Q: The target is TsaB, the dimerization subunit of the tRNA threonylcarbamoyltransferase complex, and the binder is a 68-residue minibinder.

Target sequence: MIILLDTSTSTCFLTIVNGENRQDFEWEAGRTLARNLLKFLEEKTGDLHLISGIGVMKGPGSFTGLRIGLTVVNTLADSLNIPIVGAMGDNWRDLALGKLRSGENEKIVMPEYGAAANITAPRK

Starting design: SIEEYMKAIESGKLNGKQLGEALFLAMVEMAKEAGAEEEEDMDEEEIEEAFKKVMDQVEKYAEIKKQQ

Computed backbone of the complex, before any changes:
């Protein structure tokens, strides 16, 4: 079972891939993301030990959302001793799946703050 | 510092809760250097408390595997 997680916004998107089967879930986590993310993953997978690979959208996006999501999945991947990969862009899910299926393991995925870190635009 | 956190993470000696804490702190420092931390007004203390509880649960999964 592969999971693909996007916490770059206030809505958490989770895709569960079992062979050719693909299920998409979304959850308006808002401020509850940190408190409930692991429980959400456990509920949708049924058992976190069933996860064999993780793909994560690494940004750009919400600093807080990315921090929570990436920390949880990086730690989970290390704890379960499974591969983790990061991807970006409109097709990030397919990119991440391709990486995992080719045997890639980035071991630690860090956030991409490039575009989100361009703070000069919105000063209020 | 980011360098110290990344060195610790890359050492392979951190696990479970220790790894999660180092990653969390490294990402905070990266956002500060990128200037992103003030974009949203979030309750940082609530997030840190929730994160500690989540890492305790992840550590349980890690302990099961390590007993092998």
């Amino acid at each position: 079972m592969i999971i693909l997680l996007d916490t770059s916004t206030s809505t958490c998107f989770l895709t569960i891939v079992n062979g050719e089967n693909r299920q998409d879930f979304e959850w308006e986590a808002g401020r509850t993301l940190a408190r409930n993310l692991l429980k959400f993953l456990e509920e949708k997978t049924g058992d976190l030990h069933l996860i064999s690979g993780i793909g994560v959208m690494k940004g750009p996006g919400s600093f807080t959302g990315l921090r929570i999501g990436l920390t949880v999945v990086n730690t989970l991947a290390d704890s379960l001793n499974i591969p983790i990969v990061g991807a970006m862009g409109d097709n990030w899910r397919d990119l991440a799946l391709g990486k995992l299926r080719s045997g890639e393991n980035e071991k630690i995925v860090m956030p991409e703050y490039g575009a989100a870190a361009n703070i000069t635009a919105p000063r209020k | 510092s980011i360098e110290e956190y990344m060195k610790a993470i890359e050492s392979g000696k951190l696990n479970g809760k220790q790894l999660g804490e180092a990653l969390f702190l490294a990402m905070v420092e990266m956002a500060k250097e990128a200037g992103a931390e003030e974009e949203e007004d979030m309750d940082e203390e609530e997030i840190e408390e929730a994160f500690k509880k989540v890492m305790d649960q992840v550590e349980k999964y890690a302990e099961i595997k390590k007993q092998q």

How does this design sit on the target?

A: Binder helix 2 lays L23, F24, M27, M30 and A31 across a surface that includes target F63, R67, N74 and the loop from I108 to Y113. Binder M6 and I9, in helix 1, also meet that loop. Helix 3 runs past target A34, L38, I68 and T75. Every structure and outcome here is computed, with no experiment behind it.

Q: Each step mutates the baseline, meaning the best binder so far. What would you anticipate from F to Q at position 24 with V to Q at position 58?

A: A predicted decline, so the baseline stays. Binder F24 rests against target R67, and V58, in helix 3, against target L38 and T75. The variant cannot be placed reliably, so its contacts are unknown. Polar amides probably suit these sites less than hydrophobic side chains do, but the two effects cannot be separated.

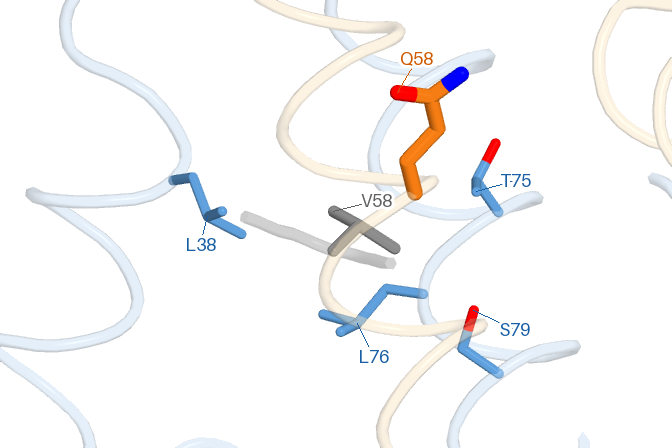
V to Q at position 58, overlaid on the earlier pose near target L38, T75, L76 and S79, with the old side chain gray, the new one orange and target residues blue. These views use one predicted model apiece and draw its polar contacts as dashes; the description keeps to bonds found in a majority of the models.

Q: What is the net effect of K to D at position 53?

A: No net effect is predicted, and the mutation is not kept. Neither side chain at this helix 3 position makes a lasting target contact, which may be why reversing the charge matters little in this pose.

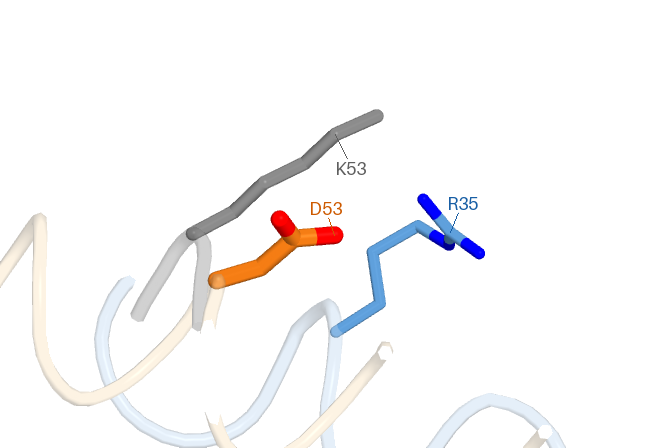
K to D at position 53, with target R35.

Q: Summarise the consequence of L to K at position 14 with L to Q at position 23.

A: Reduced binding is predicted, so both are dropped. Binder L14, in a loop, only grazes target D78, while L23 nestles against target N74 and I108. No dependable pose emerges for the variant. Losing the more engaged leucine is a plausible cause, though it is not isolated.

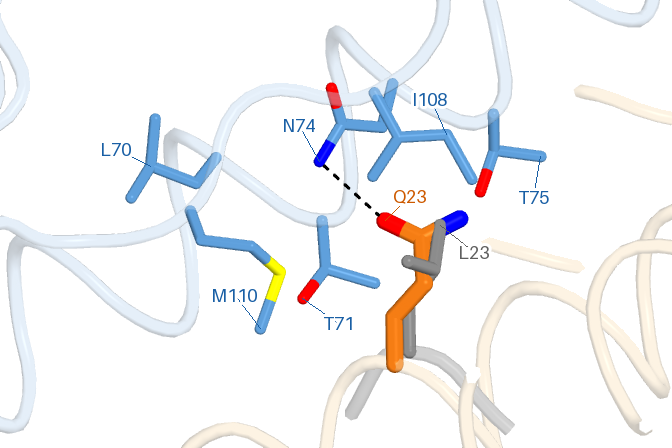
L to Q at position 23, with target L70, N74, I108 and M110.

Q: How does G to L at position 16 with A to D at position 50 change affinity?

A: It is predicted to rise, and this becomes the baseline. In helix 2, L16 settles against target T75, D78 and S79, which glycine hardly reaches. In helix 3, A50 touches target A34 and R35, whereas D50 forms a salt bridge with target R67. Either the added bulk or the charge could help.

The pose also shifts. Binder E44 loses its own bridge to target R67, binder F51 and M55 leave target T71 and V72, and binder K53 now meets target A34 and the similarly charged R35.

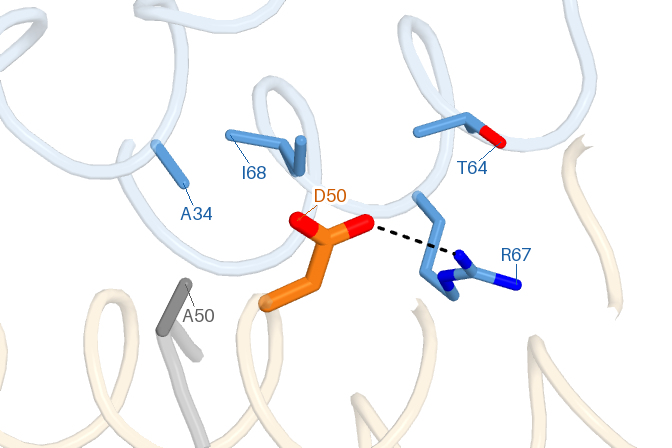
A to D at position 50, with the old binder overlaid on the new pose near target A34, T64, R67 and I68.

Q: True or false: L to A at position 16 with I to L at position 64 binds about as well as the baseline?

A: True, as modelled, and neither is kept. A16 only brushes target T75 and S79. In helix 3, I64 touches target L48 and has a backbone hydrogen bond with target H49, while L64 simply leans on that histidine. The bulk of L16 seems dispensable, unless the second mutation compensates.

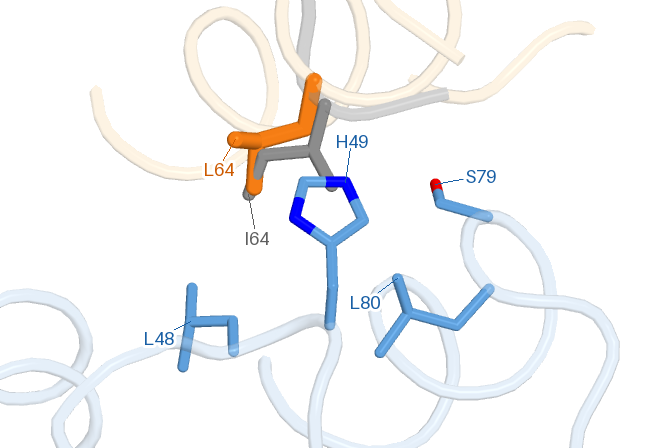
I to L at position 64, with target L48, H49, S79 and L80.

Q: What would you expect from L to K at position 19 with E to Y at position 46?

A: Essentially no predicted change, so the baseline holds. In helix 2, K19 keeps leucine's contact with target D78 and adds a salt bridge to it. In helix 3, Y46 gives up glutamate's bridge to target R31, and elsewhere binder L23 leaves target I108. The gains and losses may cancel.

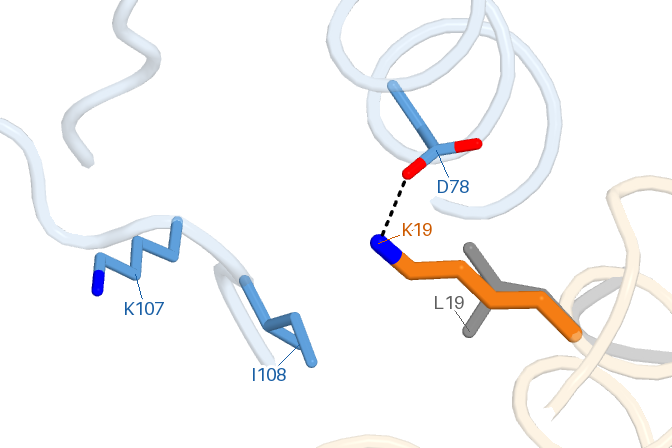
L to K at position 19, with target D78, K107 and I108.

Q: What is the net effect of A to Y at position 36?

A: None is predicted, and alanine stays. This binder loop residue already touches target F63, and tyrosine reaches target Y113 as well. There appears to be room for a ring, but little reward for it.

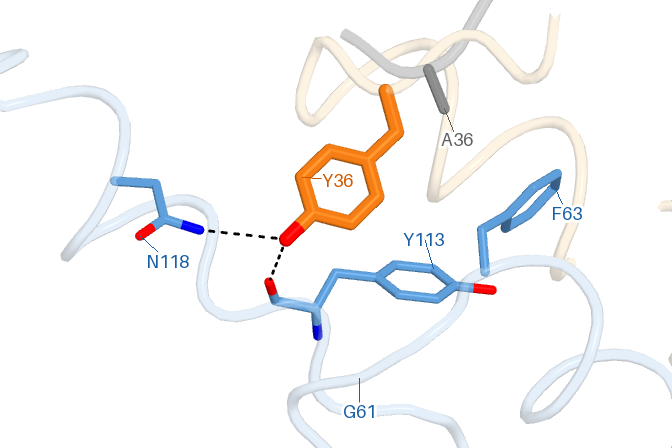
A to Y at position 36, with target G61, F63, Y113 and N118.

Q: Sum up the consequence of L to H at position 19.

A: Reduced binding in the prediction, so leucine stays. Histidine still lies against target D78, but binder L23 loses target I108 and binder D50 loses its bridge to target R67. The stiffer, more polar ring may unsettle how the helices sit.

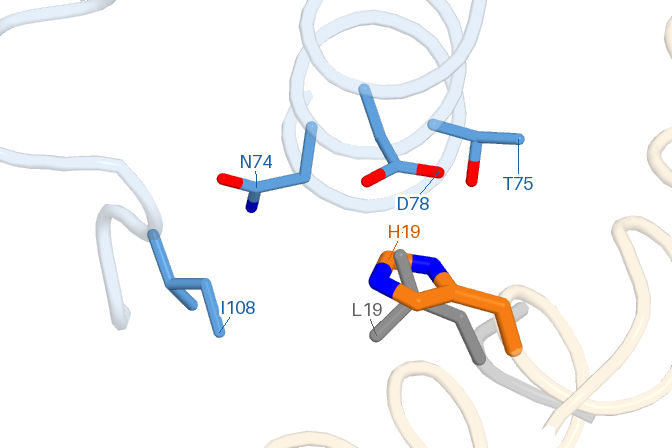
L to H at position 19, with target N74, T75, D78 and I108.

Q: How does A to T at position 36 with E to G at position 46 change affinity?

A: Predicted affinity is about the same, and neither is adopted. T36 has only a glancing contact with target F63, and G46 cannot bridge to target R31, while binder E39 gains a hydrogen bond to target S62. Once more, the bridge from position 46 looks expendable.

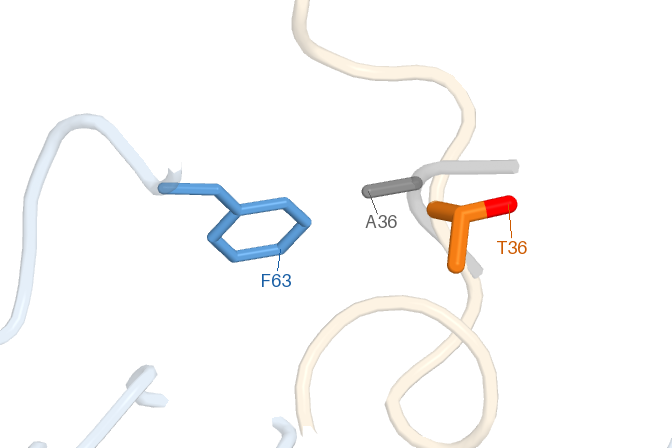
A to T at position 36, with target F63.

Q: True or false: L to A at position 19 with I to Q at position 64 roughly matches the baseline?

A: False; it is predicted to bind worse and is set aside. A19 no longer reaches target D78, and Q64 loses target L48 and scarcely meets target H49. Binder I9, A31 and D50 also lose contacts. Removing two large hydrophobic side chains probably loosens the fit, in unknown shares.

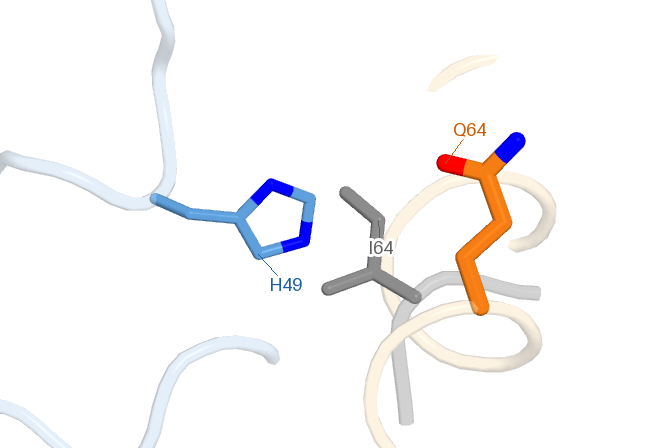
I to Q at position 64, with the old binder overlaid on the new pose near target H49.

Q: What would you anticipate from K to D at position 53 with Y to L at position 61?

A: A predicted improvement, and both enter the baseline. D53 replaces a like-charge pairing with a salt bridge to target R35. That mutation makes no difference in the starting design, but the shifted pose gives it a partner. In helix 3, L61 keeps tyrosine's contacts with target L38, T75 and L76 while giving up target V72. Better charge matching and a compact nonpolar fit could both contribute.

Elsewhere, binder loop residue D41 engages target F63, T64 and R67, while binder E46 and D50 lose their salt bridges.

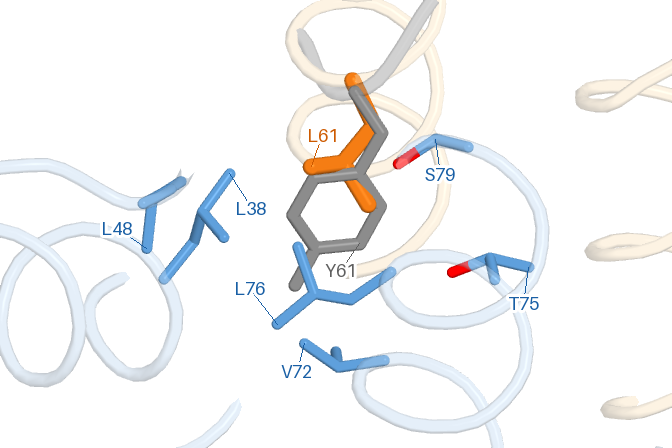
Y to L at position 61, with target L38, V72, T75 and L76.

Q: What is the net effect of K to Y at position 60?

A: A net gain in predicted binding, and it is carried forward. Lysine at this helix 3 position touches target L38. Tyrosine does too, and also lies against target E42 and hydrogen bonds to it. The broader contact seems to outweigh binder K65 letting go of target D78 and S79.

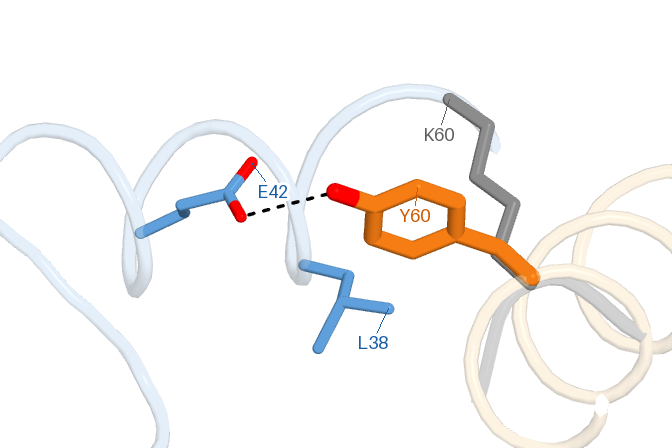
K to Y at position 60, with target L38 and E42.

Q: Summarise the consequence of Q to E at position 57 with L to Y at position 61.

A: Greatly reduced binding is predicted, so the baseline stands. In helix 3, Q57 hydrogen bonds to the backbone of target A34 and L38. Glutamate lacks the amide's donor group and only skims that area. Y61 moves from target T75 and L76 toward target E42 and L48, and the pose shifts. The lost backbone bonds, the larger ring or both could be responsible.

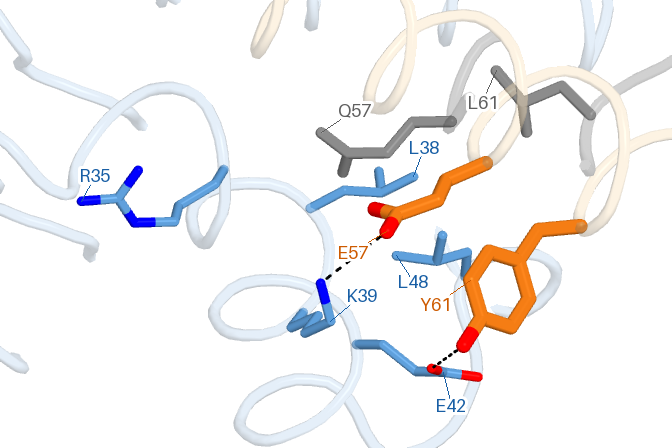
L to Y at position 61 and Q to E at position 57, with the old binder overlaid on the new pose near target R35, L38, K39, E42 and L48.

Q: How does G to Y at position 20 change affinity?

A: It lowers predicted affinity sharply, and glycine stays. In helix 2, G20 lightly touches target T71 and T75. Tyrosine contacts target N74, T75 and D78, hydrogen bonding to the last, but binder L19 loses target T75 and binder V28 loses target R67. Despite its new contacts, the ring may wedge the helix away.

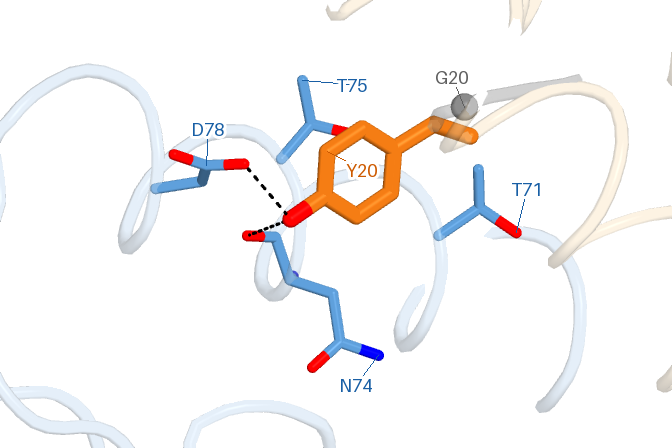
G to Y at position 20, with target T71, N74, T75 and D78.

Q: True or false: A to Y at position 36 with V to W at position 54 binds about as well as the baseline?

A: False; modelled binding is worse, and neither is kept. Y36 adds hydrogen bonds to the backbone of target G61 and Y113. In helix 3, V54 fits among target A34, I68 and T71, whereas W54 lies on target T71, V72 and T75, and binder L16 and L19 lose that last threonine. Since Y36 alone is neutral on an earlier baseline, tryptophan's bulk is the likelier cause.

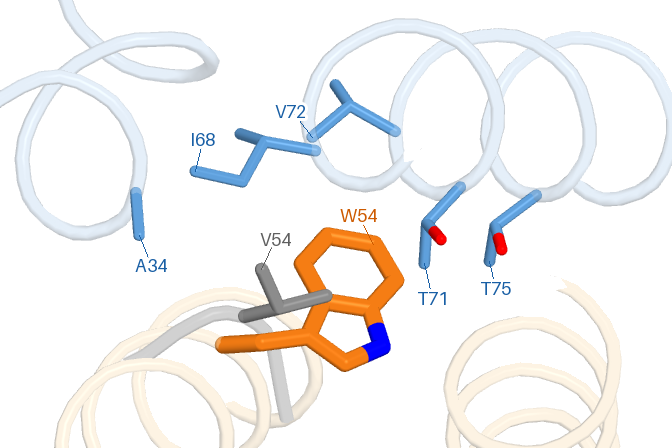
V to W at position 54, with target A34, I68, T71, V72 and T75.

Q: What would you expect from E to L at position 46 with Y to I at position 60?

A: A predicted improvement, giving a new baseline. L46 touches target R31, as glutamate does. I60 keeps target L38 but gives up target E42, so that hydrogen bond appears unnecessary. Binder K65 regains target S79 and its salt bridge with target D78, while binder D41 and Q68 lose some hydrogen bonding. The recovered contacts may help, but neither mutation can take the credit alone.

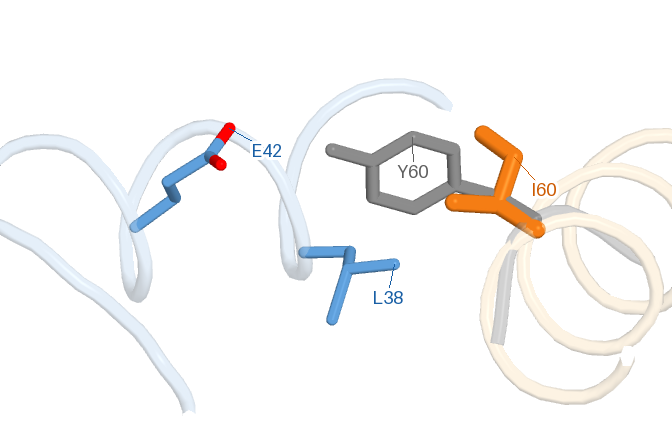
Y to I at position 60, with target L38 and E42.

Q: What is the net effect of M to Y at position 30 with V to S at position 58?

A: A large net loss in predicted binding, so both are dropped. Y30 keeps methionine's contacts with target P111 and Y113 and adds target M110. S58 loses target T75, and binder V54 comes away from target A34 and I68. Both variants with a polar residue at position 58 fare worse, which suggests a need for nonpolar contact there, although each carries a second mutation.

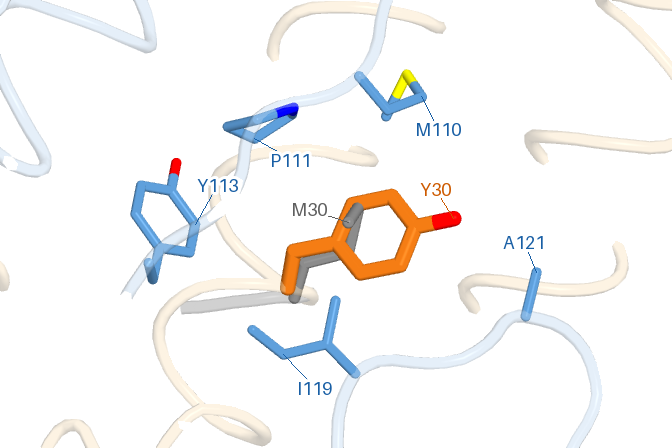
M to Y at position 30, with target M110, P111 and Y113.

Q: Sum up the consequence of L to W at position 46 with V to M at position 54.

A: Much weaker binding is predicted, and the baseline is unchanged. W46 still touches target R31, but binder E49 loses its bridge to that arginine. Of valine's partners, M54 keeps only target T71, and binder V58 loses target T75. Position 46 tolerates several other residues, so a poor fit at 54 seems likelier, though tryptophan may contribute.

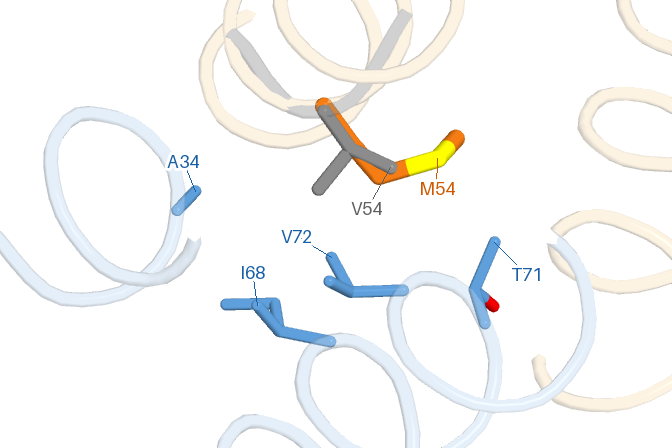
V to M at position 54, with target A34, I68, T71 and V72.

Q: Which design comes out best overall?

A: The baseline that carries L16, L46, D50, D53, I60 and L61. It is predicted to bind far better than the start, with a confidently modelled interface.

Final design: SIEEYMKAIESGKLNLKQLGEALFLAMVEMAKEAGAEEEEDMDEELIEEDFKDVMDQVEILAEIKKQQ

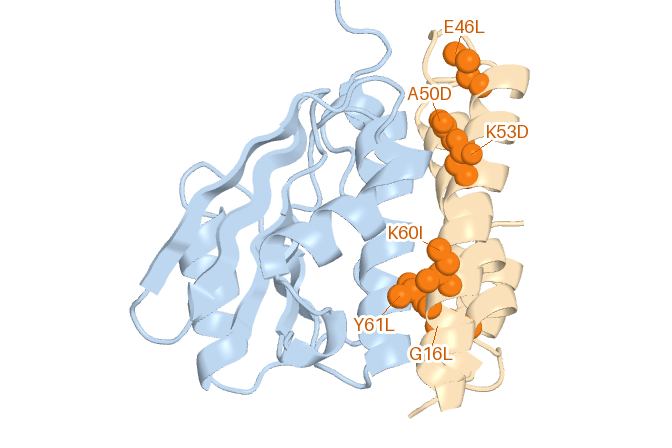
The whole final complex, with the target pale blue, the binder pale orange and side chains that differ from the start as orange spheres.

Q: What does this target want from a binder?

A: The predictions favor two closely fitting, largely hydrophobic helical faces. On binder helix 2, L16 and L19 cover target T75 and D78, while L23, F24, M27 and M30 span target R67, N74 and the loop from I108 to Y113. Position 19 seems to want a longer aliphatic chain, with lysine tolerated in one pairing. On binder helix 3, the favored residues are compact valines at 54 and 58, facing target I68, T71 and T75, and branched I60 and L61 against target L38.

Among polar residues, the predictions favor binder Q57 for bonding to the target backbone, and acids near target R31 and R35. Their partners vary with the pose: in the final design, binder E49 and D50 bridge to target R31, while binder D53 simply rests against target A34 and R35. Binder positions 36 and 46 look more permissive.

The clearest thing to avoid is a bulky ring at position 20, even one that adds contacts, and histidine at 19 is also disfavored. Paired mutations argue, less directly, against larger residues at 54, glutamate at 57, and polar replacements at 23, 24 and 58.